The target is an ABM domain-containing protein from Chloroflexota.

Target sequence: MYASIRKYYIIPGTLEELLRRVQEGFVPLISQIPGFRAYYVLEVRNDEVLSISIFDTQAGAEESVRRSADWVAKYLDSFLQGLPEIIVGQVRVQSSRMSFQ

Starting antibody Fv, with VH and VL each numbered sequentially: VH: EVQLQQSGPELEKPGASVKISCMASGYTFTDYYMNWVKQSNGKSLEWIGNIDAENGETRYNQKFKDKATLTVDKSSSTAYMQLKSLTSEDSAVYYCARSKKRPGRLQPLDYWGQGTSVTVSS VL: DIVMTQSPATLSVTPGDRVSLSCRASQSVGLFLHWYQQKSHESPRLLIKYASYSVIPSRFSGSGSGSDFTLSINSVEPEDVGVYYCQNTKGPVGTFGSGTKLEIK

All structures here are computer models, and every effect on binding was predicted from them rather than measured.

## Trial 1: VL F32R

VL F32, in CDR-L1, packed against target I11 and L80. The F32R variant was predicted to perform better against the target than the starting design, and became the current lead.

The arginine formed a salt bridge with target D77, which VL K90 gave up, and hydrogen-bonded to the backbone of D77 and L80. VH P103 also gained packing on target Y9 and E85. An acidic side chain beside available backbone carbonyls probably suited a positive hydrogen-bond donor better than an aromatic ring.

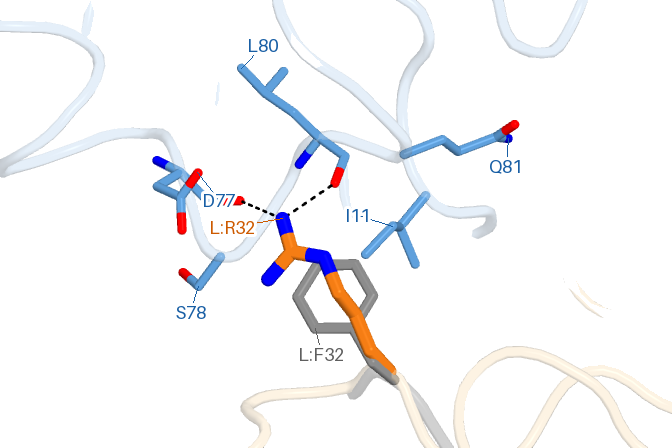
VL F32R beside target I11, D77, S78, L80 and Q81, with the old side chain gray, the new one orange and target residues blue. The close-ups each come from a single predicted structure, whose polar contacts are dashed; only those that persist from model to model count as bonds in the text.

## Trial 2: VH R102Q + VL R32F

VH R102, in CDR-H3, packed on target Y9 and Q81, hydrogen-bonded to Q81 and formed a salt bridge with D47. VL R32 held target D77 and L80. The computed verdict on replacing both was strongly detrimental.

No reliable binding pose emerged. Losing two positive charges that faced aspartates was a plausible cause, though their shares could not be separated.

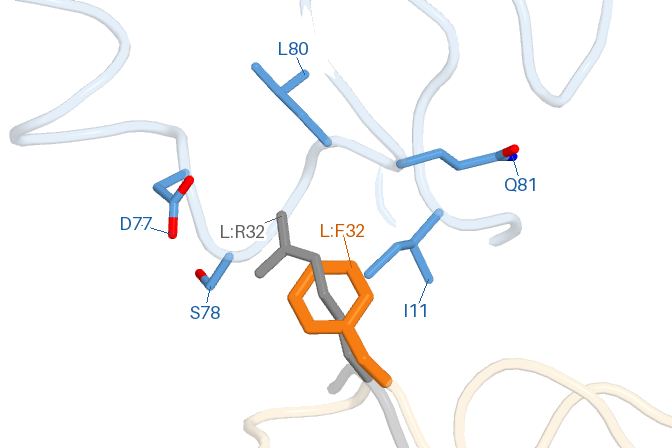
VL R32F with target I11, D77, S78, L80 and Q81.

## Trial 3: VH P103L + VL Y50S

VH P103 packed on target Y9, L83 and E85 and made a backbone-to-backbone hydrogen bond with L83. VL Y50, in CDR-L2, lay against target I11, P12 and Q81. With both mutations, binding was expected to be far poorer.

Leucine kept the backbone bond and most of the packing, losing Y9, while serine only grazed I11. Removing the broad aromatic surface seemed the likelier cause, but neither mutation was tested alone.

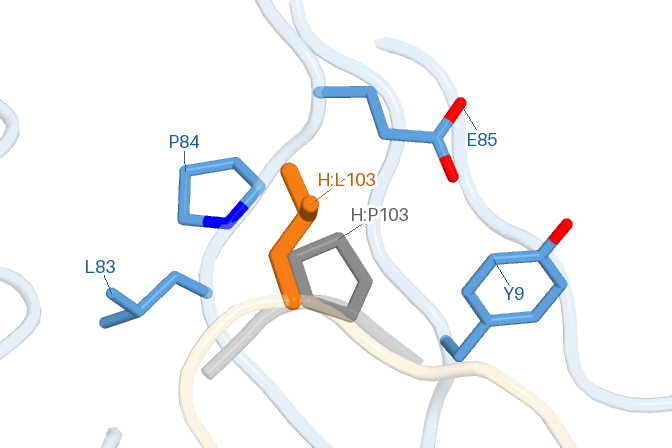
VH P103L with target Y9, L83, P84 and E85.

## Trial 4: VH R105Y

VH R105, in CDR-H3, formed a salt bridge with target D77 and packed on G82. The R105Y variant was predicted to perform on par with the current lead and was not kept.

Tyrosine hydrogen-bonded to D77 and still covered G82. A neutral donor apparently sufficed here, perhaps because VL R32 already supplied a countercharge.

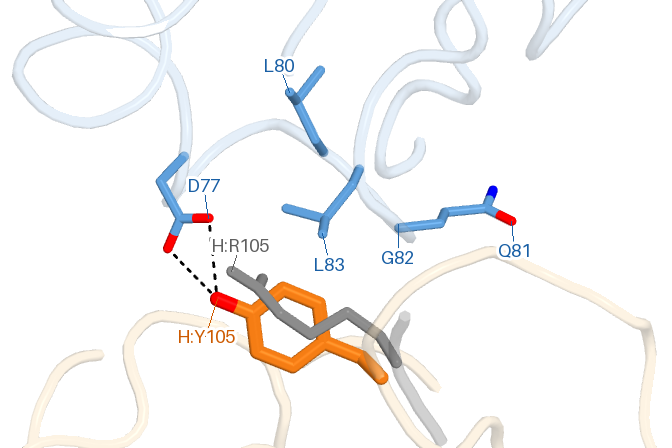
VH R105Y with target D77, L80, Q81, G82 and L83.

## Trial 5: VH Y33T + VH A53T + VL R32F

VH Y33 in CDR-H1 and VH A53 in CDR-H2 had no consistent contact with the target, whereas VL R32 bonded to target D77 and L80. The modelled verdict was detrimental.

Neither threonine engaged the target. Phenylalanine packed on target I11, S78 and L80, and VL K90 recovered its salt bridge to D77, but VH P103, VH R105 and VL Y50 each lost some packing. Giving up arginine's polar bonds probably hurt, although indirect effects of the threonines could not be excluded.

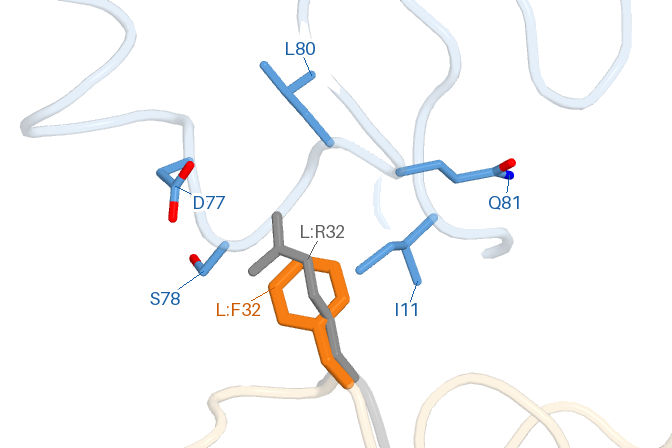
VL R32F shown against target I11, D77, S78, L80 and Q81.

## Trial 6: VH P103L + VH R105W + VL Y50N

VH P103 sat on target Y9, L83 and E85, VH R105 on D77 and G82, and VL Y50 on I11, P12 and Q81. With all three replaced, binding was predicted to be much poorer.

The model could not place the antibody with confidence. As in trial 3, leucine at VH 103 accompanied a small polar residue at VL 50, so either might have been responsible, as might the bulky tryptophan.

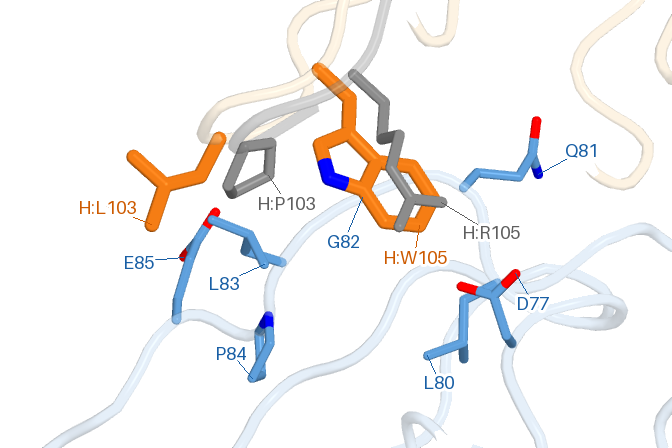
VH R105W + VH P103L with target D77, L80, Q81, G82, L83, P84 and E85.

## Trial 7: VH R102H

VH R102 reached target Y9, D47 and Q81. The R102H variant was predicted to perform far worse than the current lead.

This mutation alone left no dependable pose. Histidine, like the glutamine in trial 2, is shorter than arginine and largely uncharged, suggesting that the position needed reach, positive charge or both.

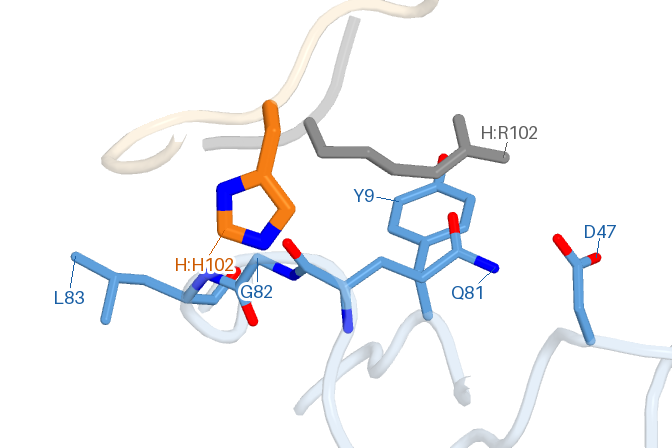
VH R102H, overlaid on the lead's pose, with target Y9, D47, Q81, G82 and L83.

## Trial 8: VH P103H

VH P103 bonded to the backbone of target L83 and packed on Y9, L83 and E85. The computed effect of P103H was inconsequential, and the current lead stayed.

Histidine retained the bond and packing with L83 but lost the other contacts, and VL R32 lost its salt bridge to target D77. A main-chain bond needs no particular side chain, which may explain the tolerance.

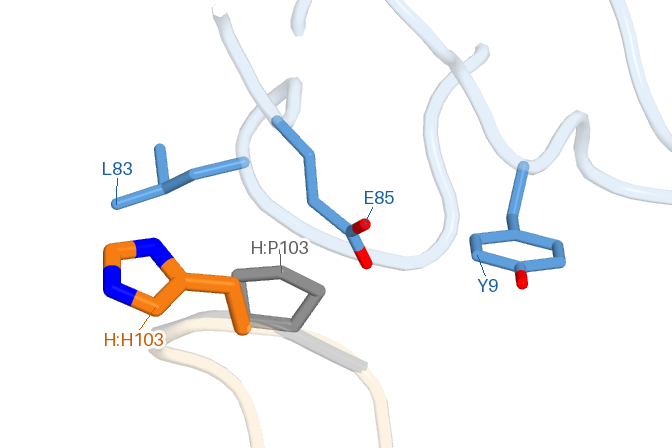
VH P103H with target Y9, L83 and E85.

## Trial 9: VH N55D + VL L31I + VL P92E

VL L31, in CDR-L1, packed on target I11. VH N55 in CDR-H2 and VL P92 in CDR-L3 made no lasting target contact. With these mutations, binding was expected to be far poorer.

Isoleucine touched target I11 and S78, and neither new acid engaged the target. VL R32 gained a bond to the target Q81 backbone, while VL Y50 lost P12. These small shifts did not explain so large a drop.

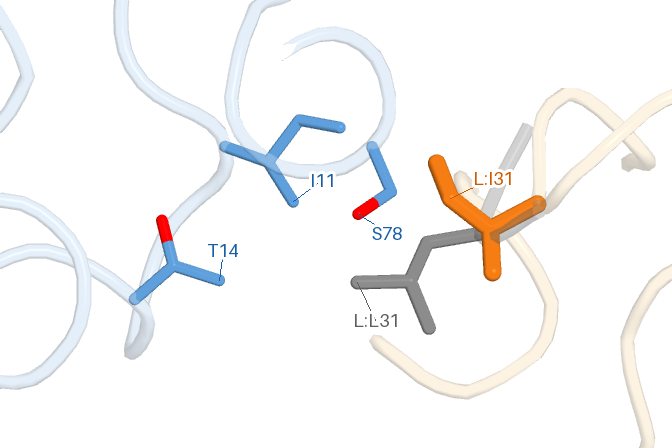
VL L31I with target I11, T14 and S78.

## Trial 10: VL L31Y

VL L31 touched only target I11. The L31Y variant was predicted to perform worse than the current lead.

Tyrosine kept I11 and reached target T14, but VH P103 lost its packing on Y9. The larger ring may have nudged the antibody out of its fit, so an added contact need not be a gain.

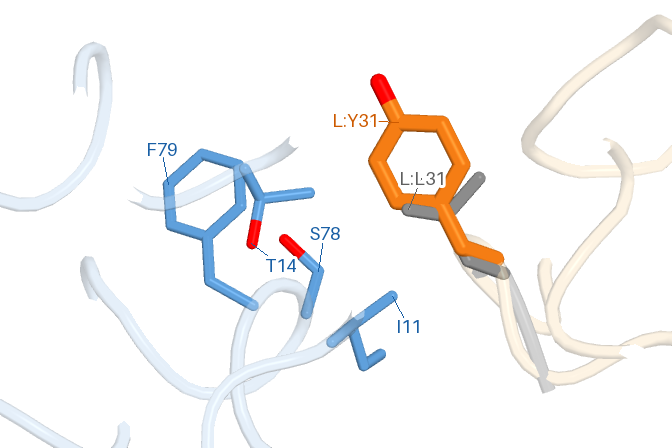
VL L31Y with target I11, T14, S78 and F79.

## Trial 11: VL L31N + VL Y50K

VL L31 and VL Y50 both rested on target I11, with Y50 also covering P12 and Q81. The modelled verdict on the pair of mutations was strongly detrimental.

No convincing pose was found. Polar and charged side chains were probably poor partners for the nonpolar I11 and P12, though the blame could not be divided.

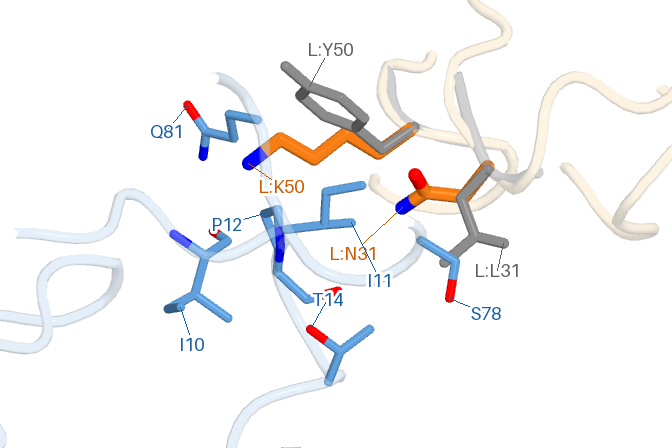
VL Y50K + VL L31N, overlaid on the lead's pose, with target I10, I11, P12, T14, S78 and Q81.

## Trial 12: VH P103H + VH R105Y + VL Y50W

VH P103 contacted target Y9, L83 and E85, VH R105 contacted D77 and G82, and VL Y50 contacted I11, P12 and Q81. With these mutations, binding was predicted to be better, and all three entered the current lead.

Histidine kept the L83 backbone bond and packed on E85, while tyrosine hydrogen-bonded to and packed on D77. Tryptophan covered the same residues as Y50, and VL R32 gained a bond to the target Q81 backbone. Each VH mutation had made little difference alone, hinting at a benefit from the larger ring at VL 50, but the combination itself may have mattered.

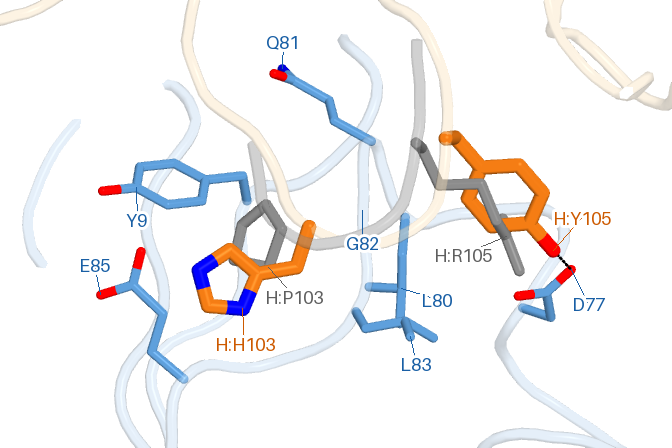
VH P103H + VH R105Y with target Y9, D77, L80, Q81, G82, L83 and E85.

## Trial 13: VH H103T + VH G104L

VH H103 bonded to the target L83 backbone and packed on E85, while VH G104 only brushed L83. The variant was predicted to perform on par with the current lead and was set aside.

Threonine kept the backbone bond and added another hydrogen bond to the L83 backbone. Both new residues packed on L83, but the E85 contact disappeared, so gains and losses may have cancelled.

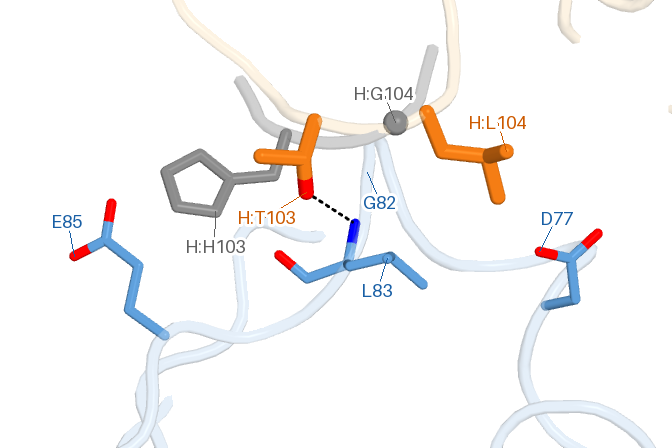
VH H103T + VH G104L with target D77, G82, L83 and E85.

## Trial 14: VL R32F

VL R32 formed a salt bridge with target D77 and hydrogen-bonded to the backbone of D77, L80 and Q81. The computed verdict on R32F alone was strongly detrimental.

Phenylalanine merely packed on Q81, and VH Y105 lost its packing on D77. This isolated reversion supported the inference from trial 1 that nonpolar packing could not replace these polar bonds.

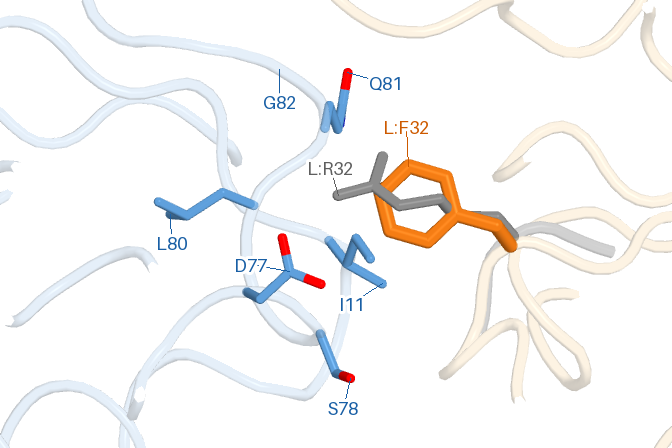
VL R32F with target I11, D77, S78, L80, Q81 and G82.

## Trial 15: VH H103Y + VL W50M

VH H103 met target L83 and E85, and VL W50 covered I11, P12 and Q81. With both changed, binding was expected to be far poorer.

The complex had no trustworthy pose. Methionine is hydrophobic but flexible, so VL 50 may have needed a flat ring specifically. Alternatively, tyrosine may have been too large at VH 103.

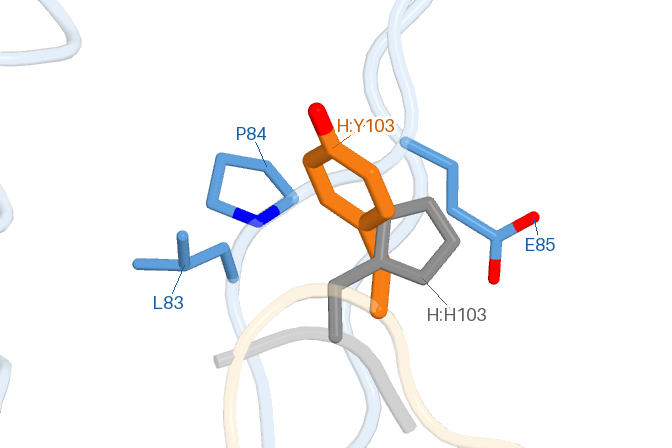
VH H103Y with target L83, P84 and E85.

## Trial 16: VL R32K + VL Y53D

VL R32 bonded to target D77, L80 and Q81, while VL Y53, in CDR-L2, packed on P12. The variant was predicted to perform better than the current lead and replaced it.

Lysine kept the salt bridge and the bonds to the D77 and L80 backbone, losing the one to Q81. Aspartate still packed on P12. The contacts did not explain the gain, and neither mutation could be credited alone.

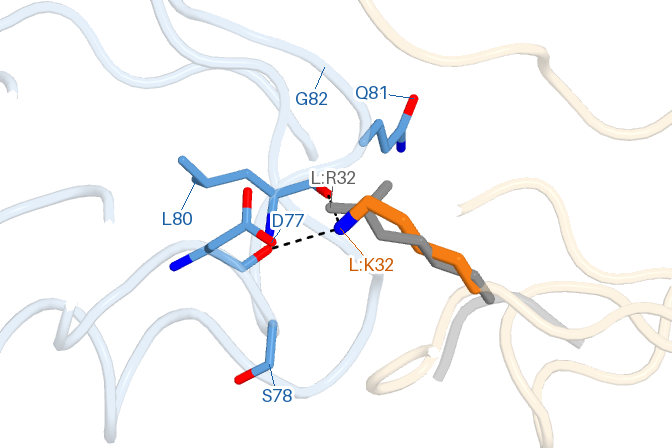
VL R32K with target D77, S78, L80, Q81 and G82.

## Trial 17: VL K32D

VL K32 paired with the charge of target D77 and hydrogen-bonded to the backbone of D77 and L80. The modelled verdict on K32D was strongly detrimental.

No credible pose remained. Aspartate probably repelled D77, and its side chain could not donate hydrogen bonds to the backbone carbonyls.

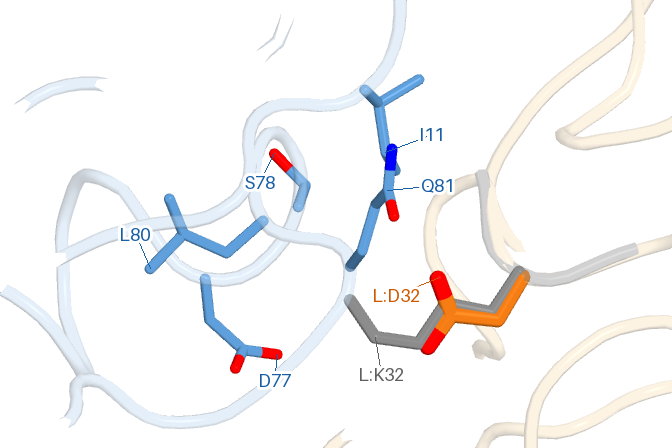
VL K32D, overlaid on the lead's pose, with target I11, D77, S78, L80 and Q81.

The best design overall came from trial 16 and carried VH P103H + VH R105Y + VL F32K + VL Y50W + VL Y53D. It was predicted to bind far better than the starting design, with a confidently modelled interface.

Final sequence: VH: EVQLQQSGPELEKPGASVKISCMASGYTFTDYYMNWVKQSNGKSLEWIGNIDAENGETRYNQKFKDKATLTVDKSSSTAYMQLKSLTSEDSAVYYCARSKKRHGYLQPLDYWGQGTSVTVSS VL: DIVMTQSPATLSVTPGDRVSLSCRASQSVGLKLHWYQQKSHESPRLLIKWASDSVIPSRFSGSGSGSDFTLSINSVEPEDVGVYYCQNTKGPVGTFGSGTKLEIK

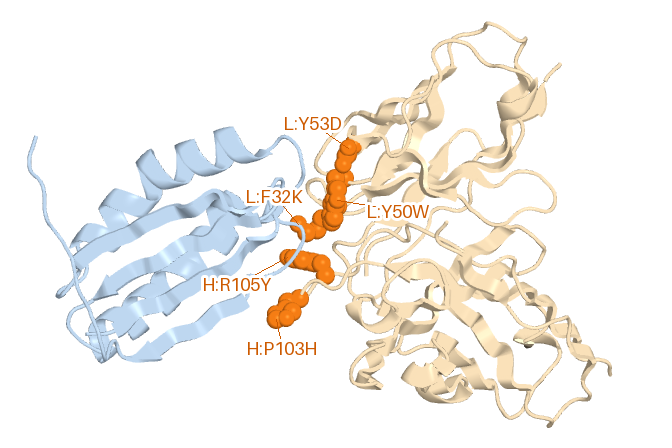
The final complex, with the target pale blue, the antibody pale orange and side chains that differ from the start as orange spheres.

The predictions favored a positive hydrogen-bond donor, lysine or arginine, at VL 32, facing target D77 and the nearby backbone. VL K90 also paired with D77 in the final model, and VH 105 could serve that aspartate with tyrosine or arginine. Arginine was favored at VH 102, against target Y9 and Q81, with the unvaried VH Q107 bonding to the Q81 backbone.

Over target I11 and P12, the models favored an aromatic ring at VL 50 and leucine at VL 31, although VL 50 was only ever changed alongside other positions. VH 103 accepted proline, histidine or threonine, each preserving the backbone bond to target L83.

The predictions argued against phenylalanine or an acid at VL 32, a shorter neutral residue at VH 102 and tyrosine at VL 31. Less certainly, they also disfavored nonaromatic residues at VL 50.